# Mutational analysis of a minibinder against the phosphocarrier protein HPr

Target, bacterial HPr: MRCVDLRIVNKLGLHARASSKFIQVARQFRCNIEIGVRDGELVDAKGILNLLTLAAGKGTVLTLRVNGEDEEDALEALKSIIADRFGEAE

Starting minibinder, 68 residues: DEEEMEEKFEKAMKRIKESAEHFTKEEIKEIMADAKRELLKKGLSPDVLRKFLREFRGFFRKIEERLQ

A model of the two together, with the target as the first chain:
Amino acid sequence: MRCVDLRIVNKLGLHARASSKFIQVARQFRCNIEIGVRDGELVDAKGILNLLTLAAGKGTVLTLRVNGEDEEDALEALKSIIADRFGEAE
Amino acid sequence: DEEEMEEKFEKAMKRIKESAEHFTKEEIKEIMADAKRELLKKGLSPDVLRKFLREFRGFFRKIEERLQ
């Protein structure tokens, strides 16, 4: 199991398109993936309604928890898309 | 519970609405289909589920008209 804190860096934050991109990546992995605002409740990161309700803006620190056979691959992929601003220019 | 889920749903619909101009029709359709599937998995009472599905249909229709 890995648990890390990650900062949202894209201008619009975890809005609908960014959430959809996150889900597309997260669903490629078998491990359990949970996400939440730091110090908040963690929710299933493979559910679009869960992600949309986080309302995480730029600069928000999220806790990402991965647990399973492919947890390291999942963690690296999810860290990468967040660092890449979910593919957004800004 | 159903009250928490209803609140979560309303927030999600608001976020989609606020972001709609950044998406194509197909992207919005996929997001809405995913949300509907998640909602159906939650085991909501028939009345609550019926309310959410009605709101999805109306909301999706308005977004399609806007994005033509």

The site on HPr is mostly helical. One stretch presents A16, R17, S20, I23, Q24 and R27, and another presents I48, L49, N50, L52 and T53, with H15, D44 and G47 in loops. All structures and changes in binding described here come from computation, not experiment. Each variant is built from the best design so far, the incumbent, and compared with it.

## 1. R15S

R15S, in the binder's first helix, is predicted to be tolerated. Neither the starting design nor the variant can be placed reliably on HPr, so there are no contacts to compare. The starting design remains the incumbent.

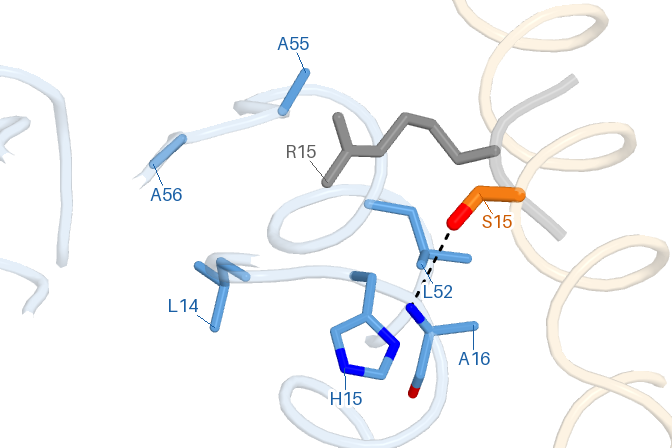
Binder mutation R15S, with the old side chain in gray, the new one in orange, and target residues including H15, L52 and A55 in blue. Throughout, dashed lines are the polar contacts of just the one model drawn; only those that persist from model to model count as bonds in the text.

## 2. H22Q

H22Q, late in helix 1, ranks about level with the incumbent and is not kept. Exchanging imidazole for an amide leaves the binding mode unresolved.

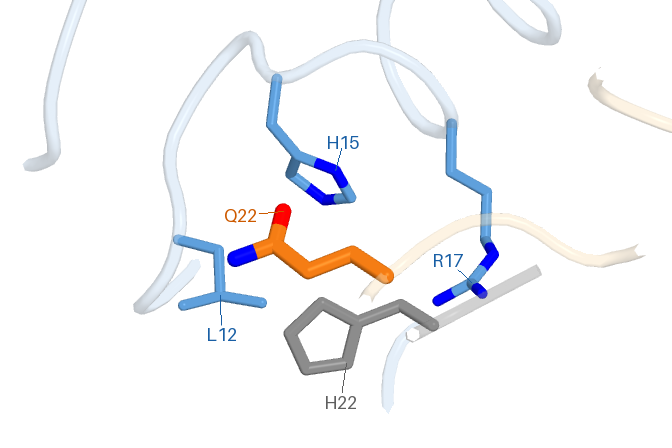
Binder mutation H22Q with target L12, H15 and R17.

## 3. E27R

E27R, a charge reversal in helix 2, ranks worse and is dropped. Without a dependable model of either complex, the loss cannot be traced to a contact.

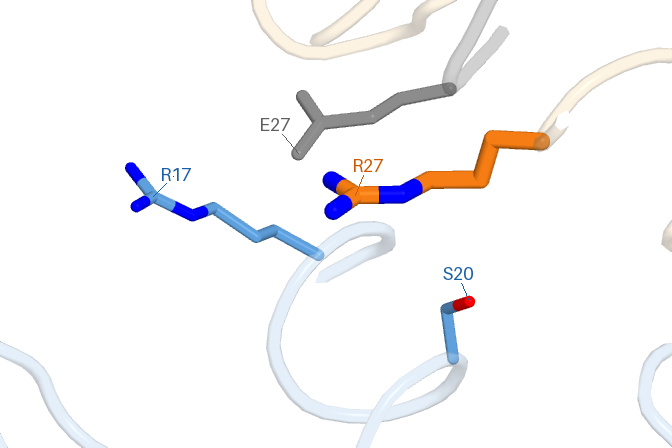
Binder mutation E27R with target R17 and S20.

## 4. I31F

I31F, also in helix 2, is predicted to be damaging. An aromatic ring needs more room than isoleucine, but both placements are too uncertain to show whether that matters. The binder keeps I31.

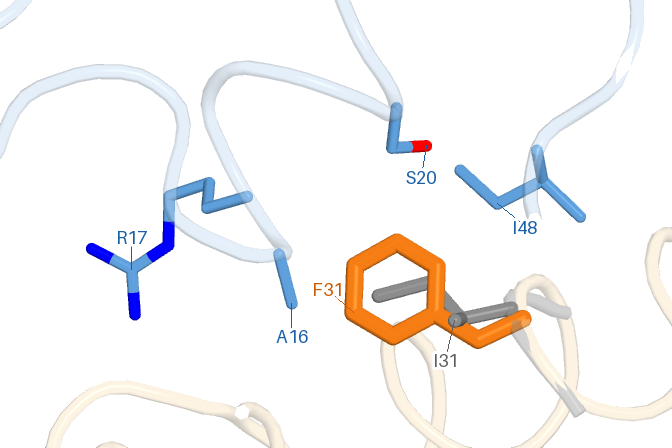
Binder mutation I31F with target A16, R17, S20 and I48.

## 5. K11L

K11L leaves the ranking essentially unchanged. A hydrophobic side chain at this point in helix 1 does not settle the binder on HPr, and the starting design stays.

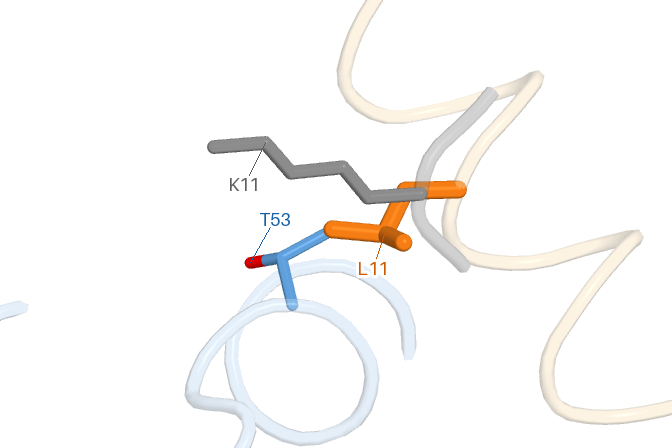
Binder mutation K11L with target T53.

## 6. F23M

F23M, in the loop between helices 1 and 2, ranks far better and becomes the incumbent. The binder now takes a defined position, with M23 resting against target A16 and R17. Flexible methionine may fit this turn better than a rigid ring, although there is no reliable earlier interface against which to check that inference.

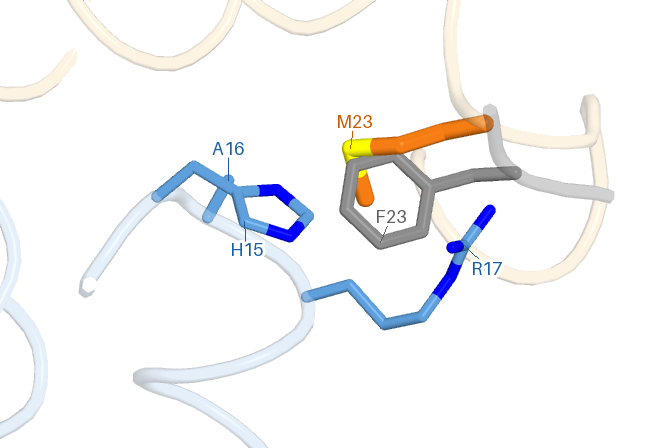
Binder mutation F23M with target H15, A16 and R17.

## 7. F9Y, R15Q, S19E and D34Q

Together, F9Y, R15Q, S19E and D34Q are predicted to strengthen binding, and all are carried forward. Binder S19 simply lay against target A16, whereas the longer E19 also contacts target H15 and hydrogen bonds to it and to the A16 backbone. In helix 2, D34Q gives up a salt bridge to target R27 but keeps contact with I48, reaches I23, and hydrogen bonds to the side chain and backbone of S20.

Binder Y9 only grazes target L49, and Q15 loses the arginine's contact with target A55. Elsewhere, binder A12, E30 and R37 gain contacts while K11 and H22 lose some. The new hydrogen bonds plausibly drive the gain, but no mutation is tested alone.

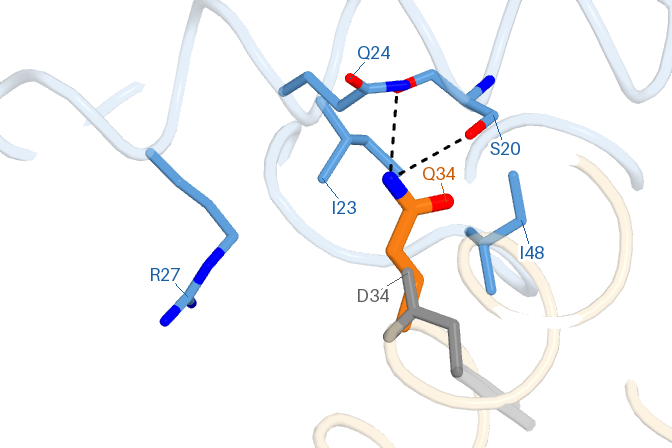
Binder mutation D34Q with target S20, I23, Q24, R27 and I48.

## 8. E30D

The E30D variant is predicted to bind worse and is discarded. Binder E30 lies against target Q24, whereas the shorter D30 merely brushes target S20. Binder Q34 also loses its bond to the S20 backbone, and binder A12 and E27 lose packing against target L49 and R17, respectively. Since the charge is unchanged, reach is the likely issue.

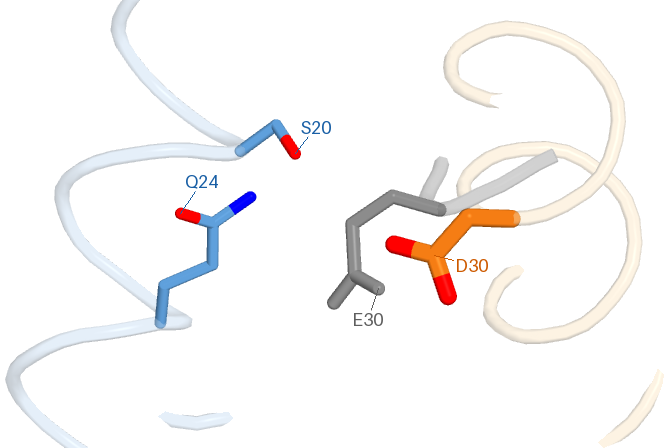
Binder mutation E30D with target S20 and Q24.

## 9. K8E, Q15R, I16V and E38D

The combination of K8E, Q15R, I16V and E38D is predicted to destabilize the complex, so the incumbent stands. K8E removes a hydrogen bond to target N50 and loosens contact with T53, while I16V withdraws from target L52. Binder D38 still bonds to the backbone of target I48 and L49, but no longer to that of N50. The restored binder R15 bonds to the target L52 backbone and meets A55, apparently without offsetting the losses, whose separate costs are unknown.

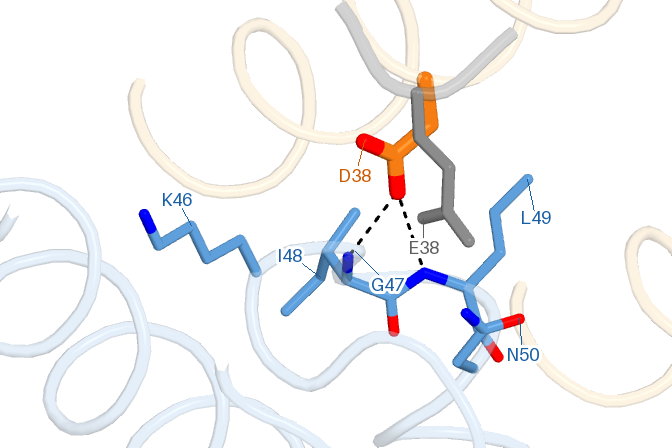
Binder mutation E38D with target K46, G47, I48, L49 and N50.

## 10. R37N

R37N ranks worse and is not adopted. Binder R37 lies against target R27 despite their shared positive charge, and N37 scarcely reaches it. The variant removes that repulsion and even gains a salt bridge between binder E30 and target R27, so charge does not explain the result. Packing by the long arginine side chain may matter more.

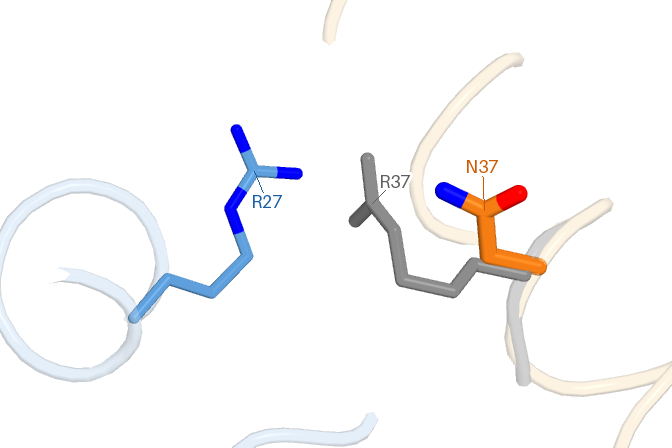
Binder mutation R37N with target R27.

## 11. E38Q

E38Q is predicted to be advantageous and gives the new incumbent. Like the glutamate, binder Q38 sits against target G47 and L49 and hydrogen bonds to the backbone of I48 and L49, but its bond to N50 moves from backbone to side chain. In helix 1, binder Y9 gains a hydrogen bond to target N50, and binder M13 meets target L49. Glutamine preserves the length and can donate as well as accept hydrogen bonds, which may suit this patch better.

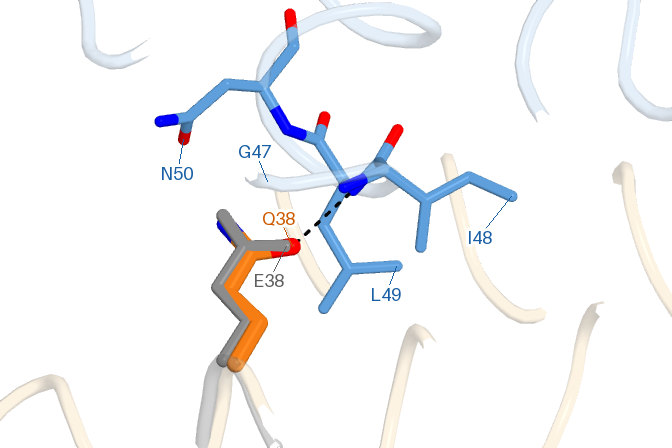
Binder mutation E38Q with target G47, I48, L49 and N50.

## 12. A12I

A12I is predicted to weaken binding, and the alanine stays. Both side chains contact target L49 and L52, so the added bulk finds no new partner. Binder M23 gains contact with target R17, but Y9 loses its bond to target N50, M13 leaves target L49, and I31 leaves target I48. The branched side chain probably wedges the surfaces apart.

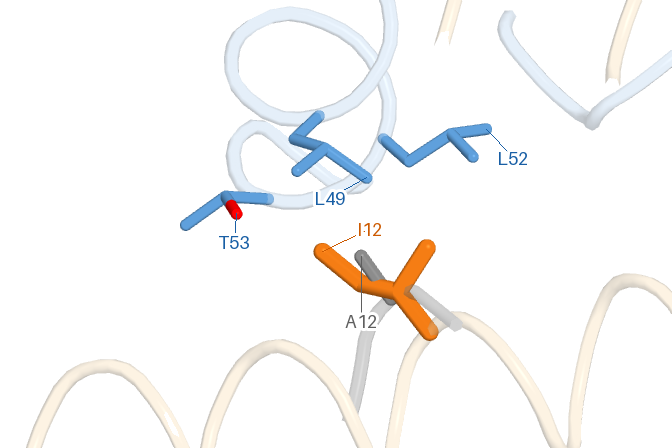
Binder mutation A12I with target L49, L52 and T53.

## 13. E30Q

E30Q is predicted to be tolerated, with no gain to displace the incumbent. Binder Q30 meets target Q24 just as E30 does. Read alongside E30D, this suggests that length matters more than charge at position 30.

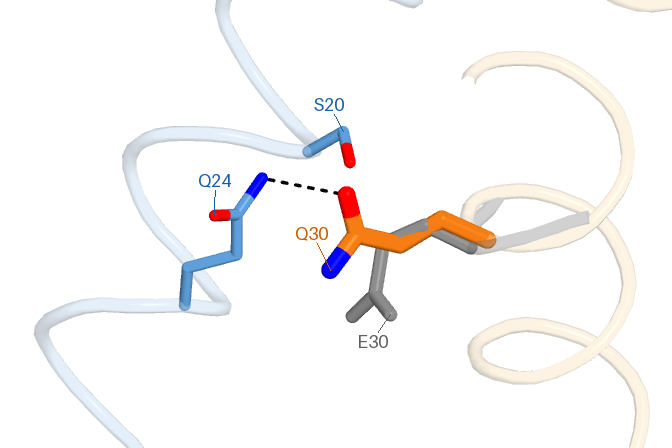
Binder mutation E30Q with target S20 and Q24.

## 14. K8E, M13Q, E19G and E27A

The variant carrying K8E, M13Q, E19G and E27A ranks far worse and is rejected. It no longer has a reliable placement on HPr. In the incumbent, K8 contacts target T53, M13 contacts target L49, E19 hydrogen bonds to target H15 and A16, and E27 forms a salt bridge with target R17. Any of these losses could contribute, as could glycine's tendency to loosen a helix.

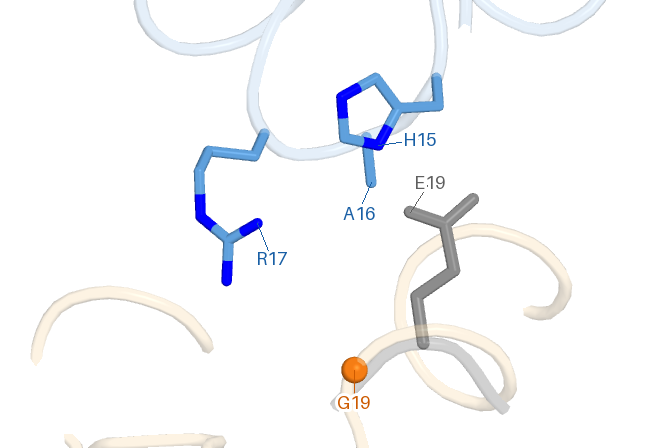
Binder mutation E19G with target H15, A16 and R17, the variant superimposed on the incumbent's pose.

## 15. Q15N, E19L, E27H and L39N

Q15N, E19L, E27H and L39N are jointly predicted to be severely damaging, and none is kept. The binding mode becomes uncertain. Leucine cannot make the side-chain hydrogen bonds of binder E19, histidine lacks the negative charge that pairs with target R17, and asparagine is a poor replacement for binder L39 against target L49. Binder Q15 had only marginal contacts to lose, but the individual effects cannot be separated.

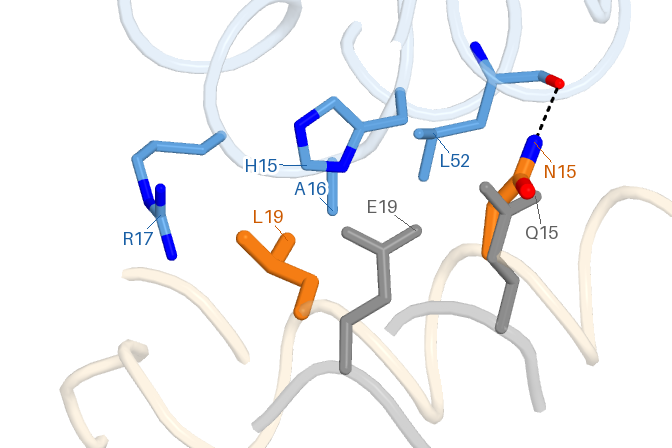
Binder mutations E19L and Q15N with target H15, A16, R17 and L52.

## 16. Y9E, E27D, E30Y and L39V

With Y9E, E27D, E30Y and L39V, the design is predicted to bind far worse, leaving the incumbent in place. Binder D27 retains the salt bridge to target R17 without the packing, and Y30 still meets target Q24. However, binder E9 and V39 hardly reach target L49, and M13 loses it too. Hydrogen bonds from binder positions 9, 22 and 34 to target N50, R17 and the S20 backbone, respectively, also disappear. Uncovering L49 is one likely contributor.

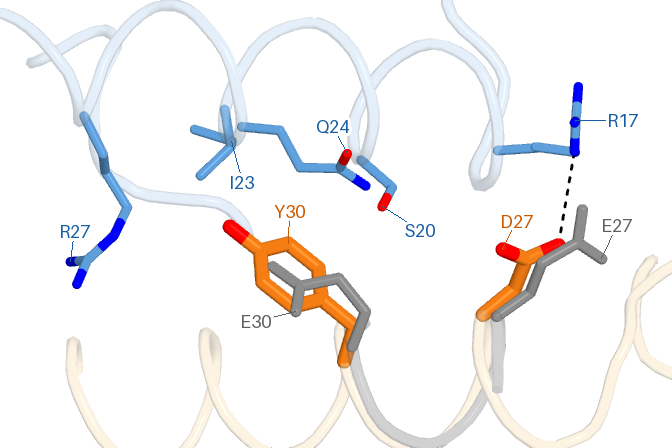
Binder mutations E30Y and E27D with target R17, S20, I23, Q24 and R27.

## 17. K8I, Q15Y, I31V and L39M

The set K8I, Q15Y, I31V and L39M ranks far worse and is set aside. Binder I8 adds contact with target L49, M39 maintains it, and Y15 settles against target L52 and A55. In contrast, the smaller V31 keeps target I48 but loses A16 and S20. Binder Y9 and M13 both leave L49, and Y9 loses its bond to target N50. The added hydrophobic contacts appear not to replace the original fit, though no single mutation can be blamed.

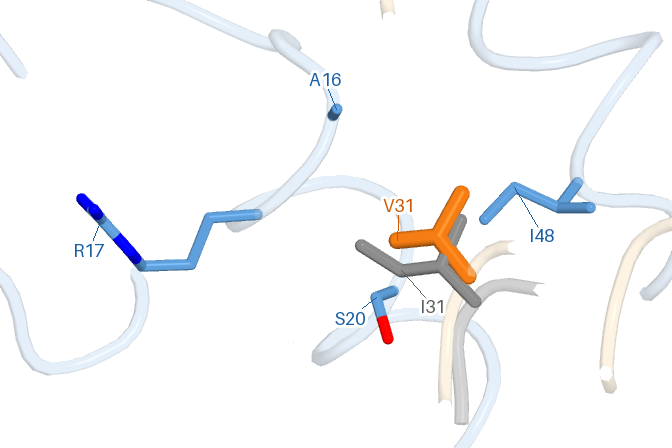
Binder mutation I31V with target A16, R17, S20 and I48.

## 18. I16K

I16K is predicted to destabilize the complex greatly and is not retained. Binder I16 rests against target L52, whereas the lysine variant cannot be positioned with confidence. The probable cause is a charge introduced into a hydrophobic contact, which may also disturb the binder's own fold.

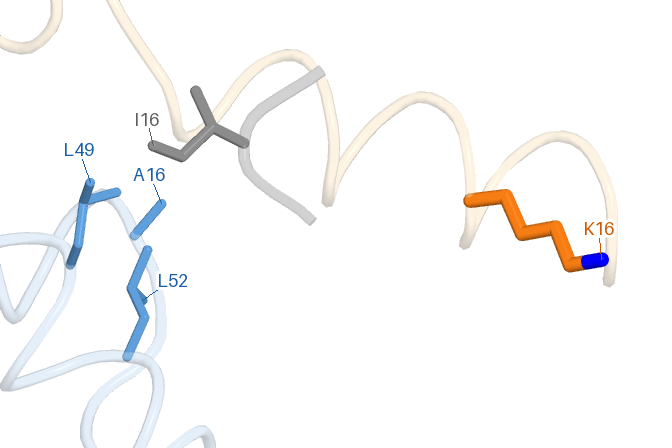
Binder mutation I16K with target A16, L49 and L52, the variant superimposed on the incumbent's pose.

## Final design and target preferences

The best design is variant 11, which carries F9Y, R15Q, S19E, F23M, D34Q and E38Q. It ranks far better than the start, and its interface is predicted with confidence.

Final sequence: DEEEMEEKYEKAMKQIKEEAEHMTKEEIKEIMAQAKRQLLKKGLSPDVLRKFLREFRGFFRKIEERLQ

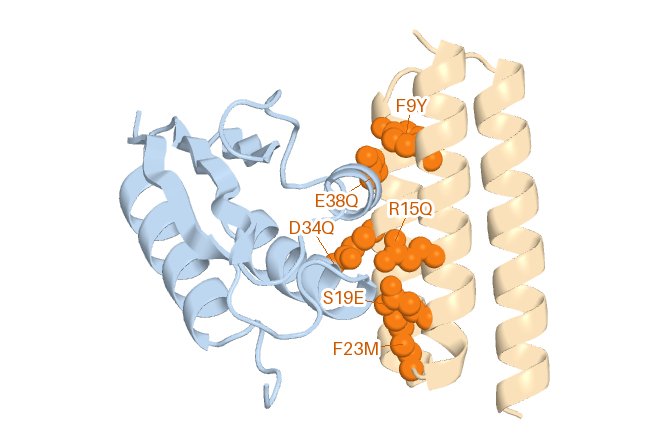
The whole final complex, with HPr in pale blue, the binder in pale orange, and side chains that differ from the start as orange spheres.

The predictions favor closely fitted hydrophobic cover for target I48, L49 and L52. Binder Y9, A12, M13 and L39 gather around L49, A12 and I16 meet L52, and I31 lies against I48. They also favor methionine over phenylalanine at binder position 23, perhaps for the shape of the loop, since M23 is not a steady contact in the final complex.

Around this core, the models prefer long polar side chains: E19 for target H15 and the A16 backbone, E27 for target R17, Q34 for target S20, and Q38 for target N50 and the backbone of I48 and L49. Support for E19 and Q34, as for Y9, M13 and L39, comes only from contacts and combined mutations. Binder position 30 accepts glutamate or glutamine against target Q24, and position 37 does better with arginine than asparagine against target R27.

The predictions argue against extra bulk at binder position 12, lysine at 16, arginine at 27, phenylalanine at 31, shorter side chains at 30 and 37, and combinations that uncover target L49 or remove the polar partners of target H15 and R17.